User: The target is a bacterial nuclear transport factor 2 family protein: MKMTYDEFAAWIDEYFEVFNKYGQDPDEIHRMDKYFSKDVVYNPYIAYVGKVEGRENWYKVLTSHPSGIERLTPEHLVIDERQQVFVAQIRTDIIDRDTQELLLTKRYLCRYPLVEEEGAMKIARLDFFWEILPTGALEIDDVFERDWKKNPDGPQRLES
The starting nanobody is: QLQLVESGGGLVQAGGSMRLSCAASGTSKVGPDGWHRQAPGKQRELVAKIFKGVDIYDDSVKGRFTISRDNTKNTVYLQMNSLKVEDTAVYYCAAFDMSRNFHVYWGQGTQVTVSS

A model of the two together, with the target as the first chain:
Amino acid sequence: MKMTYDEFAAWIDEYFEVFNKYGQDPDEIHRMDKYFSKDVVYNPYIAYVGKVEGRENWYKVLTSHPSGIERLTPEHLVIDERQQVFVAQIRTDIIDRDTQELLLTKRYLCRYPLVEEEGAMKIARLDFFWEILPTGALEIDDVFERDWKKNPDGPQRLES
Amino acid sequence: QLQLVESGGGLVQAGGSMRLSCAASGTSKVGPDGWHRQAPGKQRELVAKIFKGVDIYDDSVKGRFTISRDNTKNTVYLQMNSLKVEDTAVYYCAAFDMSRNFHVYWGQGTQVTVSS
């Protein structure tokens, strides 16, 4: 069931609010089922990375860094009511869960096509386009590595 | 600088299995996290990657290939089962570095040939 422009704008506000509360909490991430299709595809648009397919896999990505919390602030929105697609310029602040210290700020553009699933509109795809930070700057993976080092099966980086 | 060395390639009959390994050495804060392949006359394509705790596979290899990593050895593996002639290619190990403008470090490649 397609949303009018005003309904879509309100839906987007709710999505970011709910995401910021629950979208990286492994115990509460099921609350995001209202917003993500079962077949959602996360496309980071990084050469040679590929796509993350399916809601279960997407939730694994979102919960892979529990001590570095992403807080999303949509700065600009472009809403296409006819195609049920929106684009957000998003400021992402990475915050330490325990200390509430701001560790990193980075911006993305993300394109969100929606699909009708079981009588509701849900995100079908996340097409992310990334800010490039200066060479040598702290990056998101540097911050998330803190959690991955605690998990022997998780991603790890070589140290010199 | 990061150096990646693949091993385990060779000749195998269709339906067979083979395991590739890629060991990393050198001075870098990234380790190997993926496999790509290039068949004659084709562009290099993703085979498998570990991305933020998720294993990503090309559709042509899903259910047959398994990527794994041993962080203590800075080594990534590719277990290839139920091999097909179409899997014949040079297989390249890769390490991705977001902090270096999304640079990809490549190994020199190992030939995998699947005979009918």
């Amino acid at each position: 069931m397609k949303m009018t422009y005003d309904e879509f704008a309100a839906w987007i506000d709710e999505y970011f609010e709910v995401f910021n509360k629950y979208g990286q909490d492994p115990d509460e991430i099921h609350r995001m089922d209202k917003y993500f299709s079962k077949d959602v595809v996360y496309n980071p648009y990084i050469a040679y990375v590929g796509k993350v397919e399916g809601r279960e896999n997407w939730y694994k990505v979102l919960t892979s860094h529990p001590s570095g919390i992403e807080r999303l602030t949509p700065e600009h929105l472009v809403i296409d009511e006819r195609q049920q697609v929106f684009v957000a310029q998003i400021r992402t602040d990475i915050i330490d869960r325990d200390t509430q210290e701001l560790l990193l700020t980075k911006r993305y553009l993300c394109r969100y096509p929606l699909v009708e699933e079981e009588g509701a509109m849900k995100i079908a795809r996340l097409d992310f386009f990334w800010e490039i930070l200066p060479t040598g700057a702290l990056e998101i993976d540097d911050v998330f590595e803190r959690d991955w080092k605690k998990n022997p099966d998780g991603p790890q980086r070589l140290e010199s | 600088q990061l150096q990646l060395v693949e091993s385990g390639g060779g000749l195998v009959q269709a339906g067979g299995s083979m395991r590739l390994s890629c060991a990393a050495s050198g001075t870098s804060k990234v380790g190997p996290d993926g496999w790509h392949r290039q068949a004659p006359g084709k562009q290099r394509e993703l085979v498998a990657k570990i991305f933020k705790g998720v294993d990503i596979y090309d559709d042509s290899v899903k259910g047959r290939f398994t990527i794994s990593r041993d962080n203590t050895k800075n080594t990534v593996y590719l277990q290839m089962n139920s091999l097909k002639v179409e899997d014949t290619a040079v297989y390249y190990c890769a390490a991705f570095d977001m902090s270096r403008n999304f640079h990809v470090y490549w190994g020199q490649g190992t030939q995998v040939t699947v005979s009918s």
Where do they meet?

Expert: With each chain numbered sequentially, the binder's CDR2 lies against target Y42, V49, V61 and W148, and CDR3 against target I46, Y48, W130 and E139. All structures and outcomes here are computed, and none is confirmed by experiment.

User: What does G53P do in CDR2, where the glycine has no steady target contact?

Expert: It comes out far behind in the prediction. The variant cannot be placed reliably; proline may restrict the loop's backbone too much.

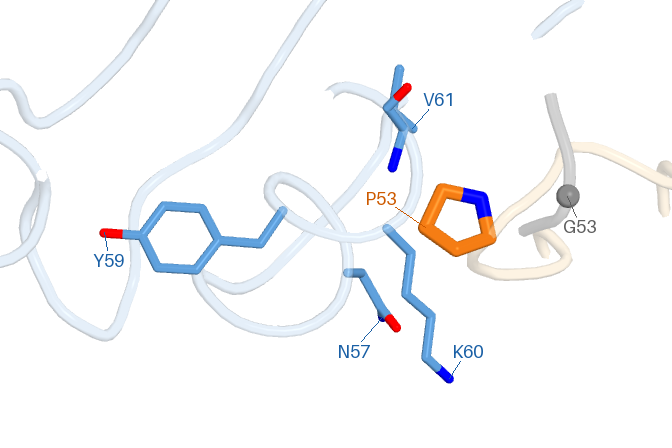
G53P overlaid on the earlier pose near target N57, K60 and V61, with old side chains gray, new ones orange and target residues blue. Here and below, any dashes link polar atoms that lie close in one sampled model; the text counts only contacts that most of the models share.

User: And K52F/G53L? Binder K52 rests against target V61 and W148.

Expert: Predicted affinity is higher, making this the running best. F52 keeps those partners and adds target H65, W130, I140 and F144, while L53 meets target S64 and N151. Burying more hydrophobic surface probably helps, though neither mutation can be credited alone.

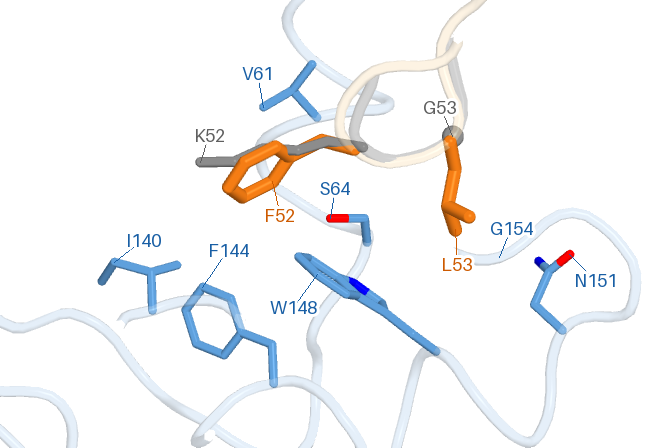
K52F/G53L with target V61, S64, F144 and W148.

User: What about K49F/D55E in CDR2? K49 touches target V49, and D55 has no steady partner.

Expert: The pair outperforms in silico and is carried forward. F49 still touches target V49, E55 stays free, and binder M98 gains a backbone hydrogen bond to target D141. Phenylalanine may suit the nonpolar valine better than lysine does, but the mutations are not separated.

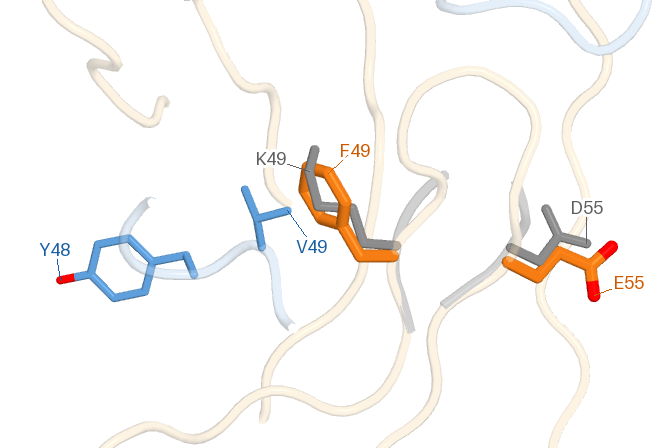
K49F/D55E with target Y48 and V49.

User: Binder F52 now sits among target V61, H65, I140, F144 and W148. How does F52I fare?

Expert: Predicted affinity is about the same, and F52 stays. I52 reaches only target W148 and P155, but new contacts elsewhere, including binder L53 and R69 with target D153, may compensate.

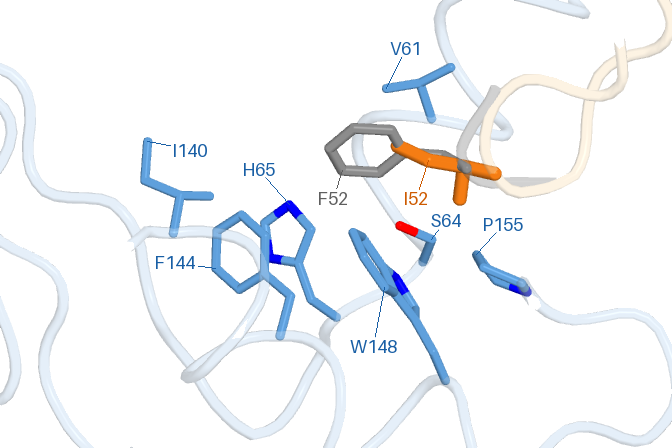
F52I with target V61, F144, W148 and P155.

User: And D33N/I56F? D33 in CDR1 has no steady contact; I56 in CDR2 lies along target V49 to V52.

Expert: This is expected to reduce affinity greatly. No dependable binding arrangement emerges. The ring may be too bulky for that stretch, although D33N could also be responsible.

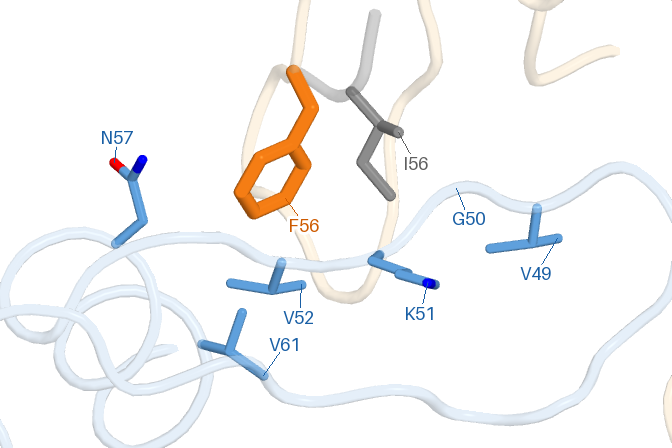
I56F with target V49, G50, K51 and V52.

User: What happens with F52K/L53G? F52 occupies its largely hydrophobic pocket, and L53 touches target S64, N151, G154 and P155.

Expert: The reversion underperforms the running best in silico. K52 retains only target V61 and W148, and G53 merely grazes the surface, supporting the idea that the hydrophobic pair fills this region better.

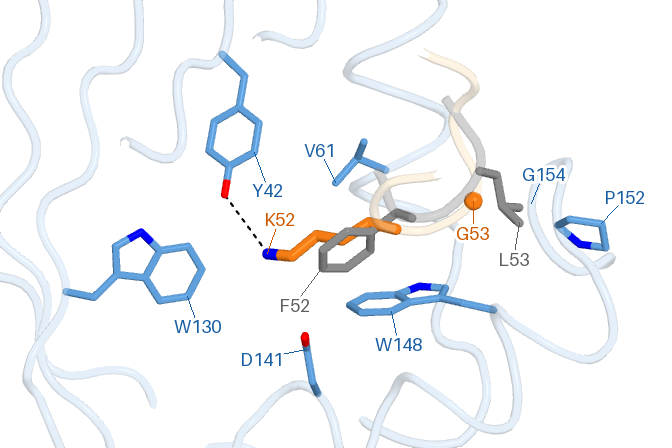
F52K/L53G with target V61, W130 and W148.

User: In CDR3, M98 contacts target W130, I140 and D141, with a backbone hydrogen bond to the last. What does M98V do?

Expert: It is predicted to diminish binding. V98 touches target E139 and D141 but loses W130, I140 and the hydrogen bond. A short, branched side chain probably lacks the reach.

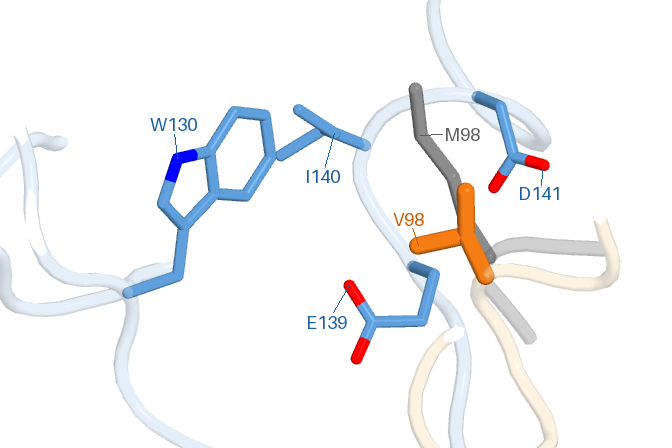
M98V with target W130, E139, I140 and D141.

User: Its neighbor S99 shares a backbone-to-backbone hydrogen bond with target G136. What about S99M?

Expert: Predicted affinity is lower. M99 lies against target W130, E139, I140 and D141, but the backbone bonds from binder positions 98 and 99 disappear. It may compete for the space M98 uses.

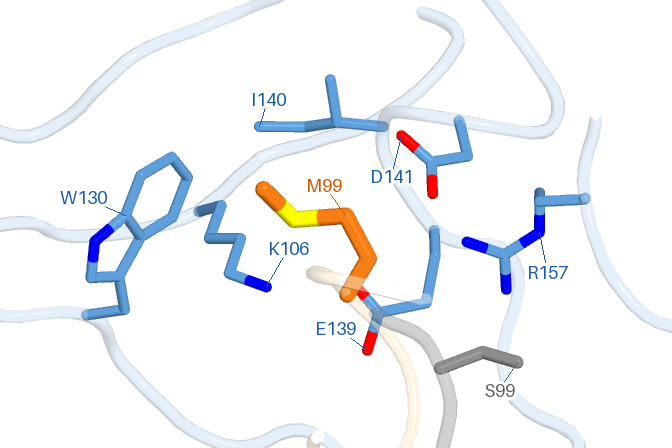
S99M, with the old binder overlaid on the new pose, near target W130, E139 and D141.

User: And I56V/S99T, changing the residues that meet target V49 to V52 and G136?

Expert: This variant comes out behind in the prediction. V56 keeps only target G50 and K51, while T99 touches target E139 without the G136 bond. Either loss could matter.

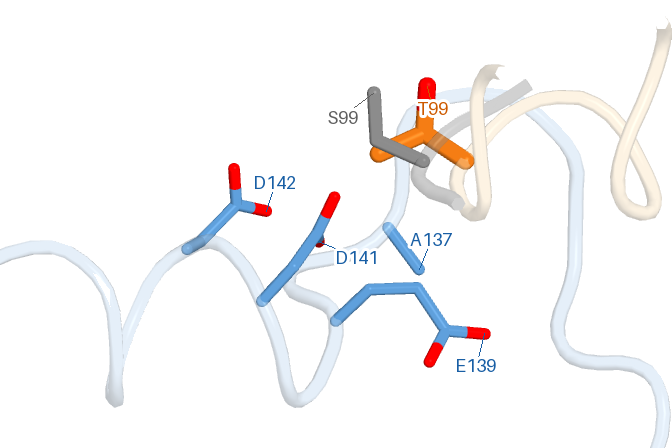
S99T with target A137, E139 and D141.

User: S28 in CDR1 just brushes target L158. How does S28R do?

Expert: It is expected to enhance affinity and joins the running best. R28 itself hardly reaches target E145, so the benefit may be indirect: binder K29 gains a salt bridge with target D141, and binder V30 settles against target W148 and K149.

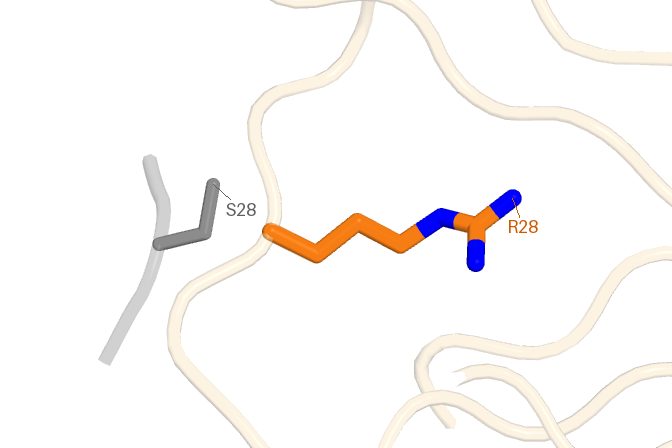
S28R, with the old binder overlaid on the new pose and no target residue close enough to draw.

User: What about F96L in CDR3? The ring contacts target I46, Y48 and V49.

Expert: It comes out ahead in the prediction and is kept. L96 touches only target I46, and the recent K29 and V30 contacts vanish. However, binder F52 gains a backbone hydrogen bond to target S64, and binder M98 regains target W130, lost with S28R. The smaller residue may let the loops seat better.

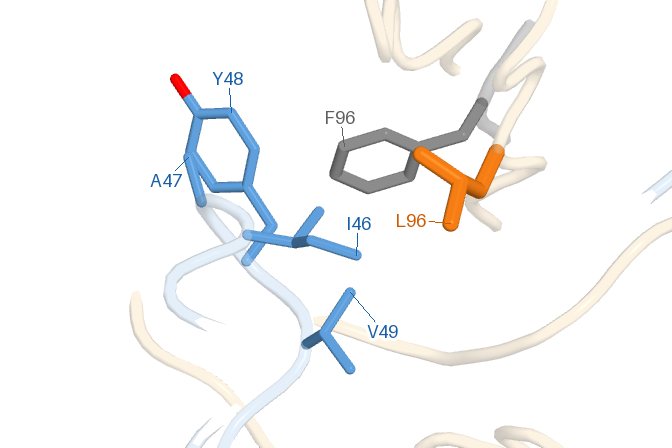
F96L with target I46, Y48 and V49.

User: R100 in CDR3 leans on target T135. What does R100S change?

Expert: Predicted binding is essentially unchanged, and R100 stays. S100 has no lasting target contact, suggesting that the arginine's contributes little.

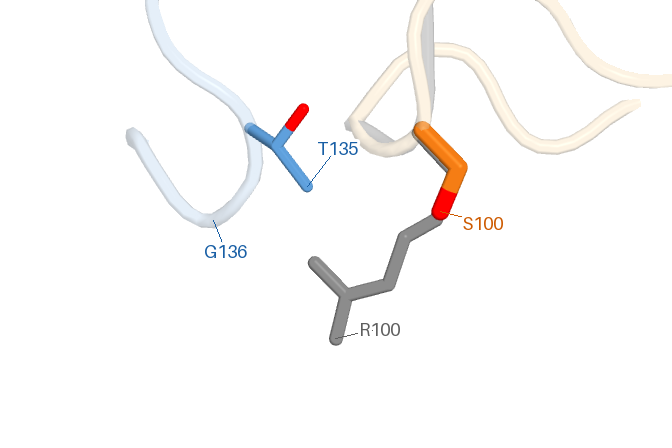
R100S with target T135 and G136.

User: And F51D? In CDR2, F51 nestles among target Y42, P44, I46, V49 and W130.

Expert: Predicted affinity is far lower. The complex has no reliable arrangement, plausibly because a small, charged aspartate cannot fill this hydrophobic patch and is costly to bury.

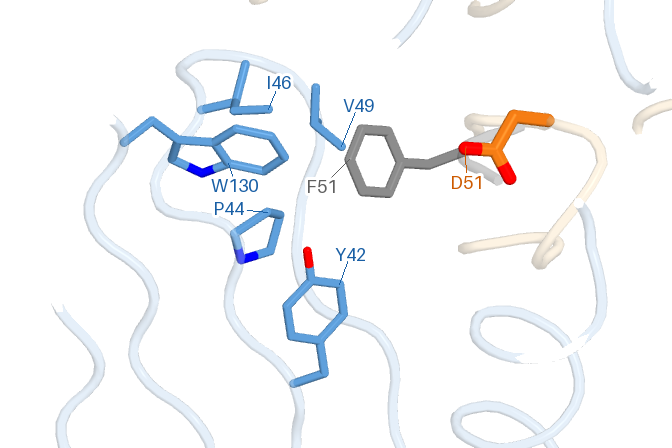
F51D overlaid on the earlier pose, with target Y42, P44, I46, V49 and W130.

User: What about G31A/F102V? G31 in CDR1 has no steady partner; F102 in CDR3 covers target I46, W130 and I132.

Expert: The pair underperforms by a wide margin in silico. The binder shifts, A31 meets target Q156, and V102 retains only target I46. Lost aromatic packing is a likely cause, though replacing glycine could also disturb CDR1.

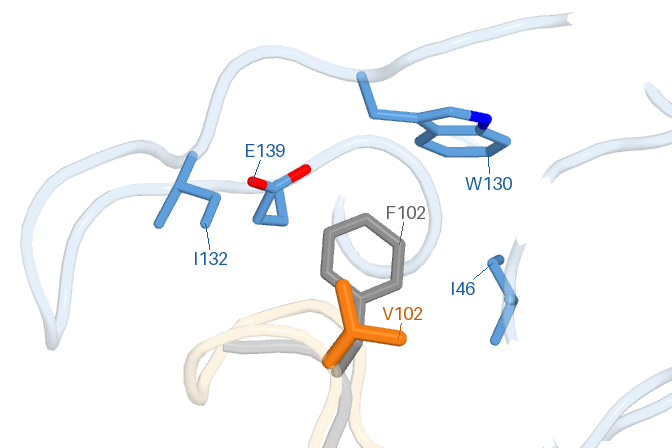
F102V with target I46, W130 and I132.

User: And F49V/D97H? F49 touches target V49, while D97 in CDR3 sits near the like-charged target D141.

Expert: This is predicted to diminish binding. Binder V49 contacts target Y48 and V49, and H97 only skims target D141. The charge repulsion is gone, so the contacts do not readily explain the result.

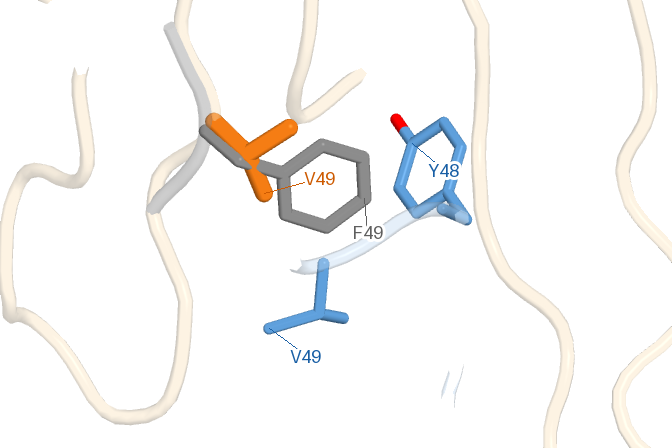
F49V with target Y48 and V49.

User: Which design is best overall?

Expert: The one carrying S28R/K49F/K52F/G53L/D55E/F96L, with a confidently modelled interface and far higher predicted affinity than the start: QLQLVESGGGLVQAGGSMRLSCAASGTRKVGPDGWHRQAPGKQRELVAFIFFLVEIYDDSVKGRFTISRDNTKNTVYLQMNSLKVEDTAVYYCAALDMSRNFHVYWGQGTQVTVSS

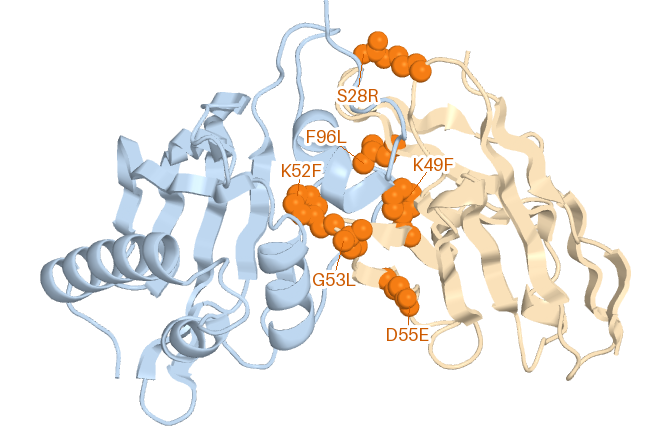
The final complex, with the target pale blue, the binder pale orange and side chains changed from the start as orange spheres.

User: What does this target want from a binder?

Expert: The predictions favor a hydrophobic center: binder F51 on the target's Y42, I46 and W130 patch, a hydrophobic pair at 52 and 53 near target W148, and a long methionine at 98. Isoleucine matches phenylalanine at binder position 52, and leucine is preferred to it at 96. They also favor binder S99, with its backbone bond, and R28. Support for binder F49, I56 and F102 comes only from paired mutations.

They disfavor aspartate at binder position 51, proline at 53, valine at 98 and added bulk at 99. Extra contacts alone do not guarantee higher predicted affinity, especially when CDR3 loses its backbone hydrogen bonds.